Q: The target is ribosome-binding factor A from Actinomycetota.

Its sequence is: MTRPERMRRVDEAVKQVLSETIPTLKDPRIGFVTVTAVETTRDLDHAKVWLSVFGSDRQREQTLAALEGASGVLQARINRDLKLRRTPHLEFVHDRAVAHGVRMTHLIDELTPPDEPEAEDDDRTP

The starting minibinder is: HESPAEKARRLARLRRENERQIAEYAEELREALEELGAEGVDEIVEAFVREHLKALGLYMRRLERQ

Modelled complex:
Amino acid sequence: MTRPERMRRVDEAVKQVLSETIPTLKDPRIGFVTVTAVETTRDLDHAKVWLSVFGSDRQREQTLAALEGASGVLQARINRDLKLRRTPHLEFVHDRAVAHGVRMTHLIDELTPPDEPEAEDDDRTP
Amino acid sequence: HESPAEKARRLARLRRENERQIAEYAEELREALEELGAEGVDEIVEAFVREHLKALGLYMRRLERQ
Repeated sequence: MTRPERMRRVDEAVKQVLSETIPTLKDPRIGFVTVTAVETTRDLDHAKVWLSVFGSDRQREQTLAALEGASGVLQARINRDLKLRRTPHLEFVHDRAVAHGVRMTHLIDELTPPDEPEAEDDDRTP
Repeated sequence: HESPAEKARRLARLRRENERQIAEYAEELREALEELGAEGVDEIVEAFVREHLKALGLYMRRLERQ
């Protein structure tokens, strides 16, 4: 069924804050990381943060552990920038290309509702 | 003991290796999207690559300052 557009906006906003903040962390255990998706619960209690993490299995483990240890700093940044009603607890999860593709397909289906695809370009609308 | 020139060469190699890995990851994504019959595959894959290359640039810049 349809997903609330508001929650998609929250997810994208959290993703943007994390994408900008993680590279500023100085912990050398944090390797090459890309935030690929964020899934926040409707009550804002929990956010799953999907990451592409490159390197060996040991480097990936070190990166995820370092990010978990920095979750307080990351949460503070989310709270400060977005002023959400609650600051979600963060769970960091390794993302794979296949899982990312599945999520992108479902997102596209949600953005193209079956109502009226009428492309009515009202010229009078600013 | 590593000279600035040796560091620069090492980091350039690391960047190329990560760029290759990003391309391989993007190909996995493309194959998954095509199997699902998704639309907009080229745009999705391009955005994926651009996001990863941007993150790689920030990471390499951090390594250069160490």

A: Every structure and outcome here is a computed prediction, with no experiment to confirm it.

Q: The first step changes the binder with L29->K in helix 1 and L56->M in helix 2. What happens?

A: The design is predicted to bind far worse, so the start remains the running best. L29 rests against target A97 and H100, and L56 against target F32. The variant cannot be placed reliably, leaving its contacts unknown. Putting a charge where leucine packs may be costly, but the changes are not separated.

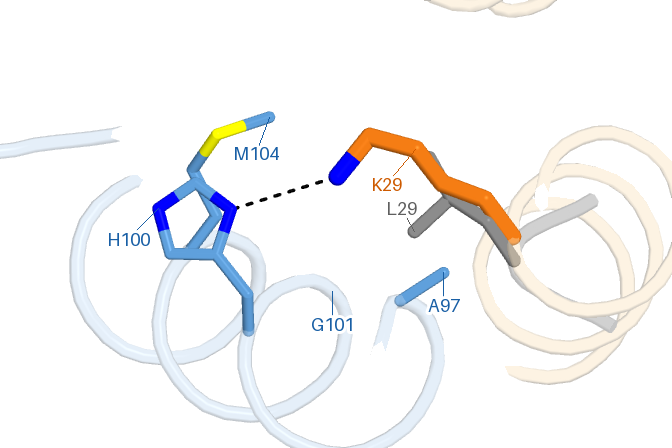
L29->K near target A97, H100, G101 and M104, with the old side chain gray, the new one orange and target residues blue. In every panel, a dashed line is a polar contact in that particular model; the text counts only contacts that most of the models share.

Q: What about I22->F in helix 1 with Y59->S in helix 2?

A: Predicted binding is far worse. I22 touches target F32 and F54, while Y59 lies against target G31 and F32. No dependable pose emerges afterward. Phenylalanine may crowd one spot, or serine may leave the other uncovered.

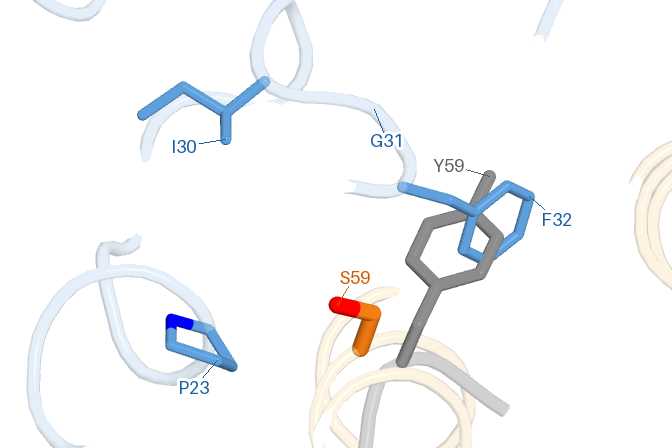
Y59->S beside target P23, I30, G31 and F32.

Q: And E28->W with A55->L, one on each helix?

A: This pair is also predicted to bind far worse. E28 only grazes target A97, and A55 sits against target T34. Both replacements add bulk that might keep the helices from seating, though the variant's placement is too uncertain to show this.

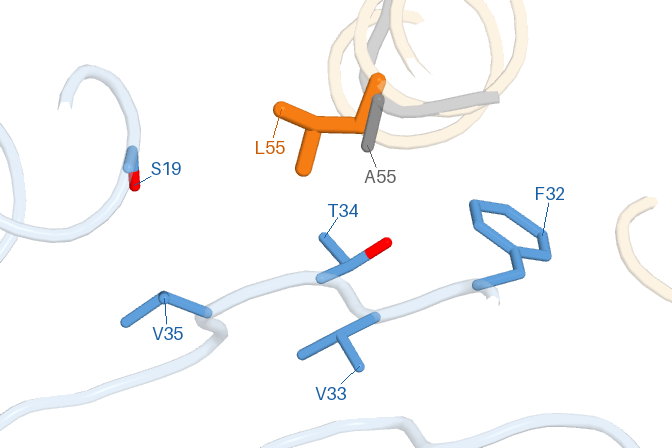
A55->L with target S19 and F32 through V35.

Q: How do Q21->H and L33->K, both in helix 1, fare?

A: They make predicted binding far worse, with no trustworthy pose. Q21 originally contacts target F54, and L33 covers target G101. Glycine exposes a shallow patch of helix that plausibly suits leucine better than charged lysine, but the histidine may also contribute.

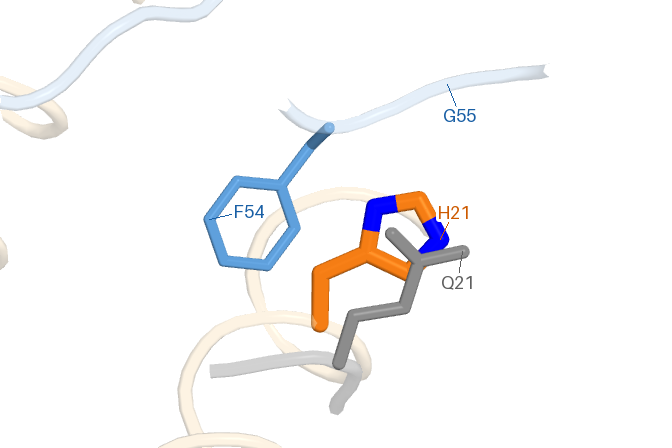
Q21->H near target F54 and G55.

Q: What does E51->L in helix 2 do alone?

A: It is predicted to bind worse. E51 forms a salt bridge with target K15, whereas leucine leans on target T34 and T36. The new packing apparently does not repay the lost charge pair.

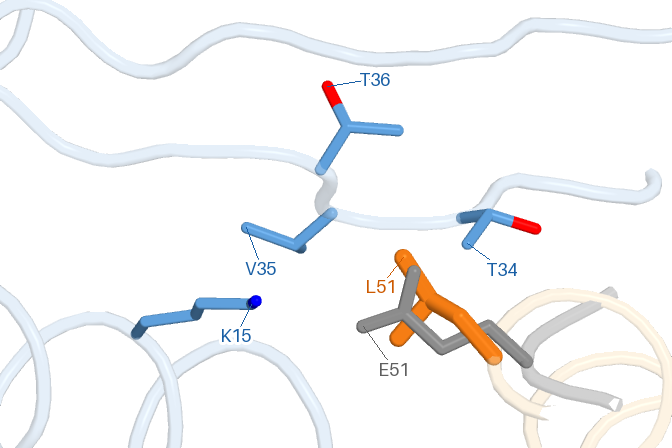
E51->L among target K15, T34, V35 and T36.

Q: What comes of N18->I with L36->V in helix 1?

A: The variant is predicted to bind far worse. Isoleucine keeps the asparagine's contact with target F32, but the shorter valine loses the leucine's hold on target V102. In helix 2, A55 trades target T34 for F32, E51 loses its salt bridge and L58 leaves target P23, suggesting a disturbance across the interface.

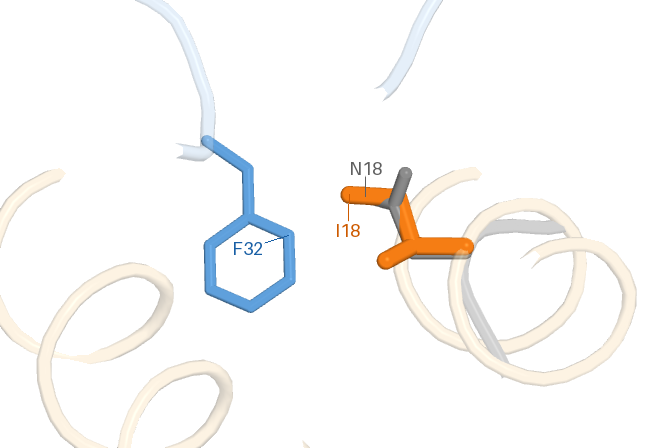
N18->I next to target F32.

Q: And Q21->I together with A55->V?

A: Binding is predicted to be far worse. The original residues meet target F54 and T34 respectively, and the variant has no reliable placement. Both new side chains branch near the backbone, which helices tend to disfavor, though that is only a possible cause.

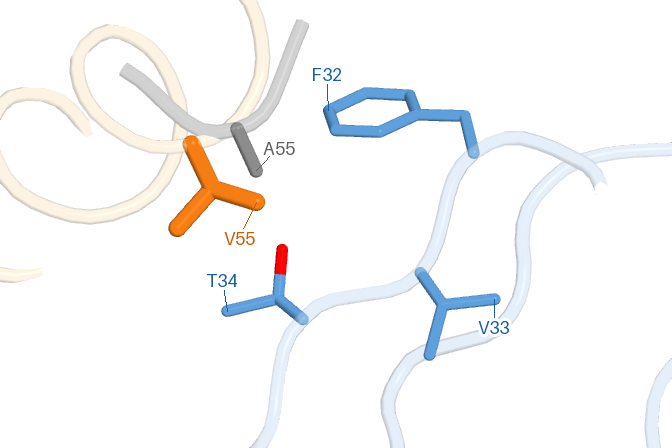
A55->V beside target F32, V33 and T34.

Q: What about N18->Y by itself?

A: This design is predicted to bind better and becomes the running best. Asparagine touches only target F32, while tyrosine reaches both F32 and F54. Its broad ring seems well suited to covering these neighboring aromatic loop residues.

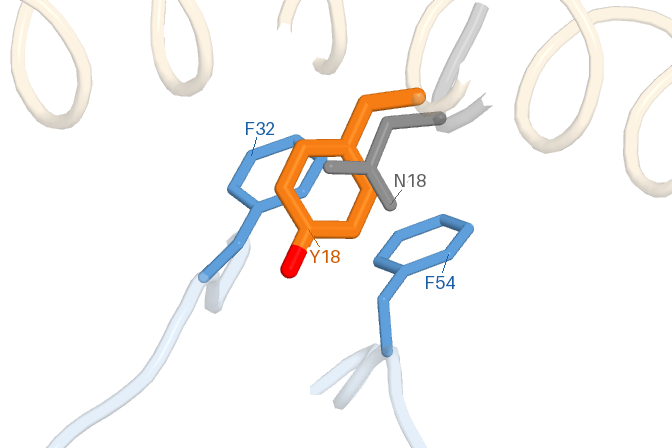
N18->Y with target F32 and F54.

Q: With Y18 carried forward, what does the adjacent change E17->Q do?

A: Predicted binding is about the same, and the change is not kept. Neither side chain steadily touches the target, which may be why removing the charge matters little. Binder Y25 loses its contact with target S52 at no evident cost.

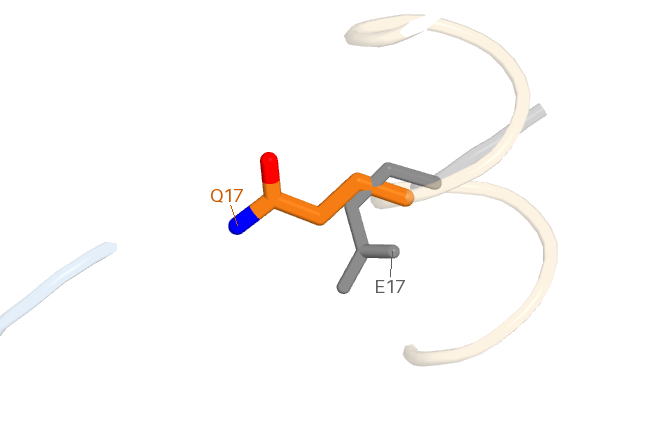
E17->Q, with no target residue near enough to draw.

Q: How does L29->H fare alone?

A: It is predicted to bind far worse. Leucine's packing against target A97 and H100 disappears, and histidine finds no lasting partner. Binder Y25, A32 and I44 also lose target S52, V98 and M104 respectively. This suggests that a nonpolar side chain here helps seat the binder along the target helix.

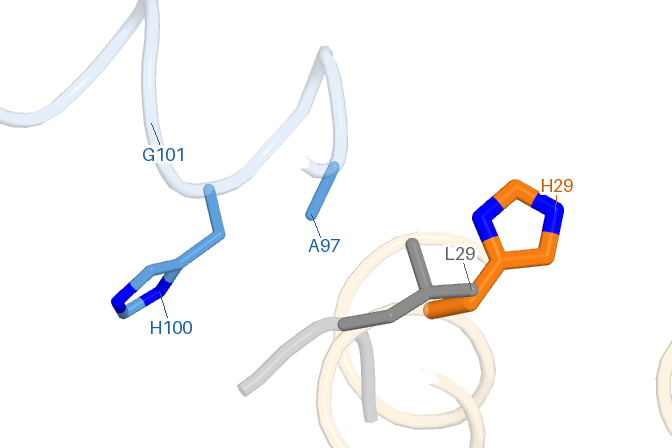
L29->H facing target A97, H100 and G101.

Q: What about exchanging aromatic rings with Y59->W?

A: The exchange is predicted to make binding far worse. Tryptophan still touches target G31 and F32, but binder L58 leaves target P23, and binder R62 moves a hydrogen bond from the backbone of target I30 to that of P23. Binder H52 stops packing against target S52, although binder Q21 gains a bond to the target G55 backbone. The larger ring may displace its neighbors.

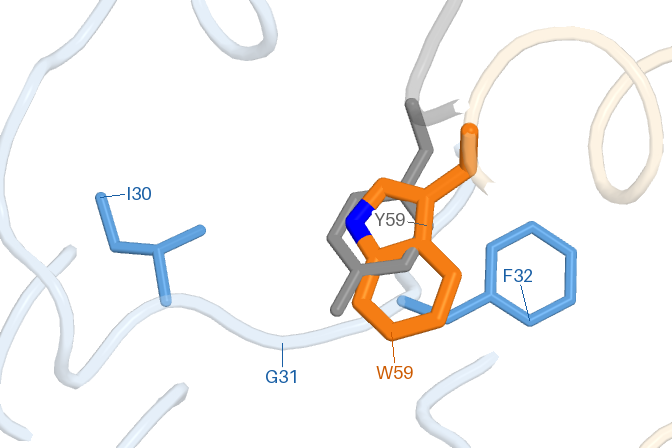
Y59->W against target I30, G31 and F32.

Q: And A38->L, in the loop between the binder's helices?

A: That is predicted to bind worse. Alanine merely brushes target T105, and leucine only skims G101 and T105, while binder L36 and Y25 lose target V102 and S52. The added bulk seems to unsettle existing packing without finding a snug site.

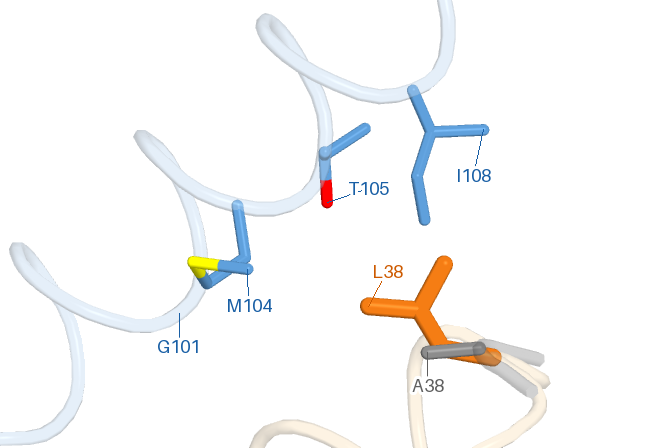
A38->L near target G101, M104, T105 and I108.

Q: What happens with L33->N and L56->F?

A: Together they are predicted to bind far worse. Position 33 moves from target G101 to M104, while position 56 stays on target F32. Binder Y25 loses target A97 and switches its backbone partner from target D95 to V53, and binder H52 loses its hydrogen bond to target S52. New links from binder Q21 to target G55 and binder E28 to target R96 apparently cannot compensate.

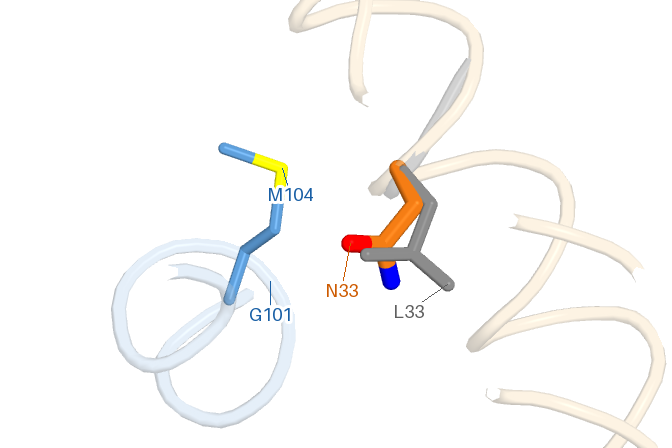
L33->N with target G101 and M104.

Q: How about L36->V paired with Y59->K?

A: Far worse binding is predicted. Valine again loses target V102. Lysine touches target G31 and hydrogen bonds to its backbone, but gives up the tyrosine's contact with target F32. Binder E51 also loses its salt bridge. Reduced nonpolar coverage at either end of the interface could be responsible.

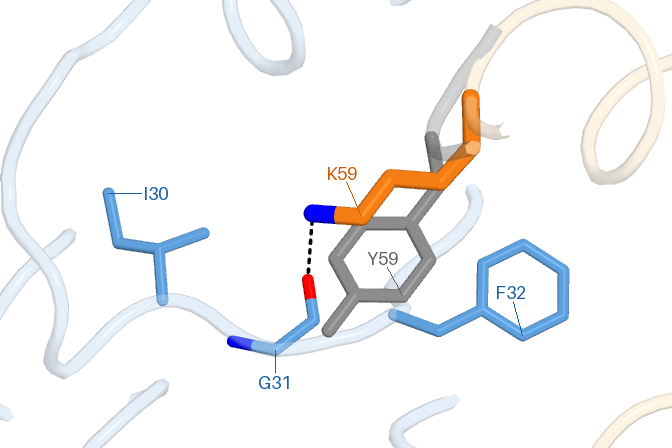
Y59->K beside target I30, G31 and F32.

Q: And L29->N with L36->G?

A: This variant is predicted to bind far worse. Asparagine keeps target A97 but trades H100 for V98, bonding to its backbone. Glycine has no side chain to reach target V102 and may also loosen helix 1. The binder shifts as a whole, consistent with these leucines helping to position it.

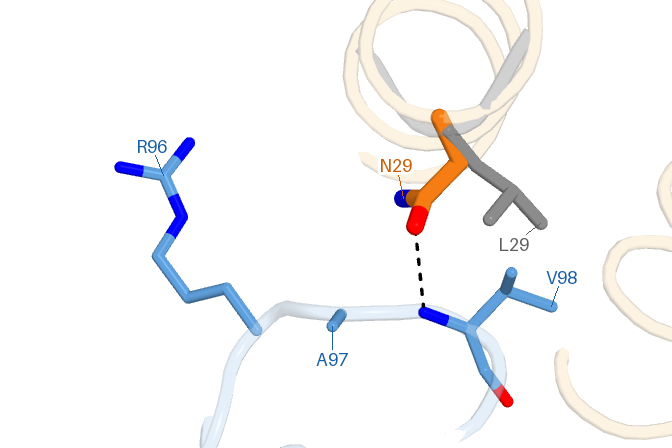
L29->N near target R96, A97 and V98.

Q: What do Q21->Y and A55->S do?

A: The pair is predicted to bind better, and both join Y18 in the running best. Where glutamine touches target F54, tyrosine covers F32 and F54 and hydrogen bonds to target S52. Serine keeps alanine's contact with target T34 and adds a hydrogen bond to it. Binder I22 and H52 lose target F54, perhaps yielding it to the new ring. Either change could supply the gain.

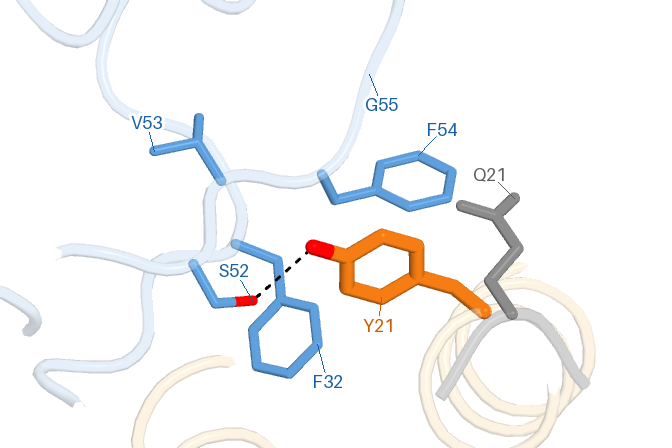
Q21->Y among target F32, S52, V53, F54 and G55.

Q: From there, what about Y18->F with S55->Y?

A: Predicted binding becomes far worse. Phenylalanine retains target F32 and F54, but tyrosine at 55 abandons target T34 for S19, and binder Y25 loses its links to target S52 and the R96 backbone. Crowding at 55 would fit the leucine and valine steps too, although none of these changes that position alone.

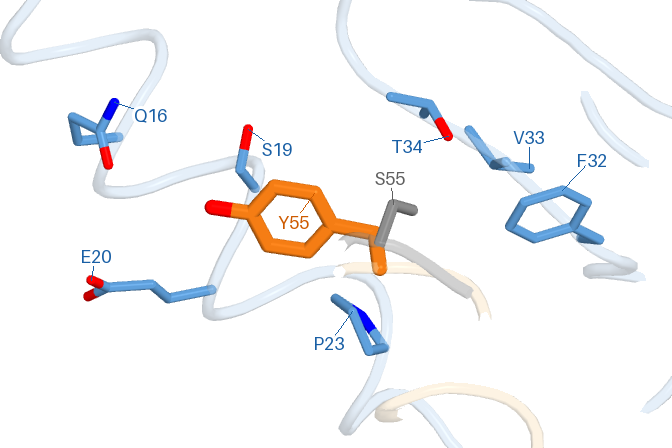
S55->Y with target Q16, S19, E20, P23 and F32 through T34.

Q: What follows from Y25->L in helix 1 and K54->Y in helix 2?

A: The design is predicted to bind better, and both changes are kept. K54 scarcely reaches target Q16, whereas tyrosine lies against target E20 and hydrogen bonds to it. Y25 contacts target S52, R96 and A97 and bonds to the D95 and R96 backbone, while leucine just brushes S52. Binder Y21 and S55 also lose their hydrogen bonds to target S52 and T34. The new tyrosine may outweigh these losses, but the contacts alone do not explain the gain.

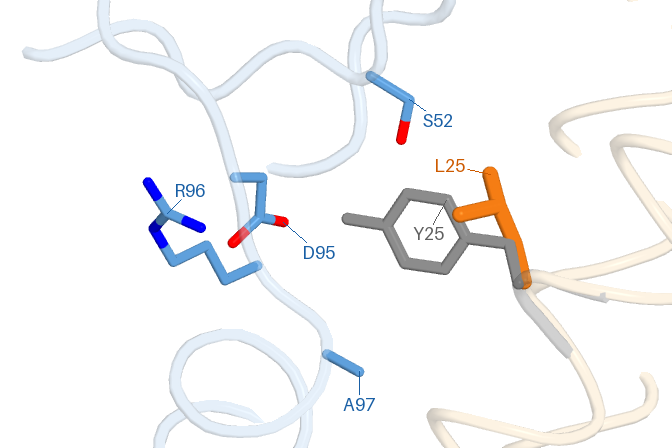
Y25->L near target S52, D95, R96 and A97.

Q: Which design is the best overall?

A: The one carrying N18->Y, Q21->Y, Y25->L, K54->Y and A55->S. It is predicted to bind far better than the start, with a confidently modelled interface.

Its sequence is: HESPAEKARRLARLRREYERYIAELAEELREALEELGAEGVDEIVEAFVREHLYSLGLYMRRLERQ

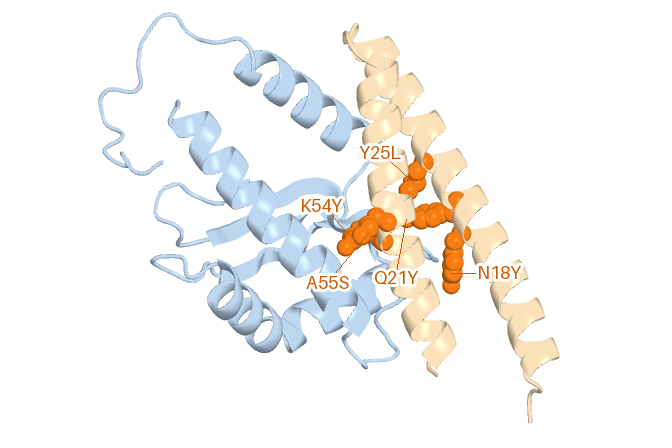
The whole final complex, with the target pale blue, the binder pale orange and side chains that differ from the start as orange spheres.

Q: What does this target want from a binder?

A: The predictions favor aromatic cover for target F32 and F54. Tyrosine at binder position 18 has the clearest support, and Y21 shares that patch, with I22, L56 and Y59 also meeting target F32. At binder position 59, tyrosine is favored over the larger tryptophan.

Along the target helix from A97 to V102, they favor keeping binder leucines 29, 33 and 36. Polar replacements at 29 or 33 and shorter ones at 36 all accompany far worse predicted binding, though only position 29 is changed alone.

On binder helix 2, they favor glutamate at 51 for target K15, and the best design keeps H52 bonded to target S52 and R62 to the target's loop backbone. Paired changes suggest a small residue at 55 against target T34 and tyrosine at 54 against target E20. The predictions argue against extra bulk at binder 38, 55 or 59, and against trading the leucines' packing at 29, 33 and 36 for polar contacts.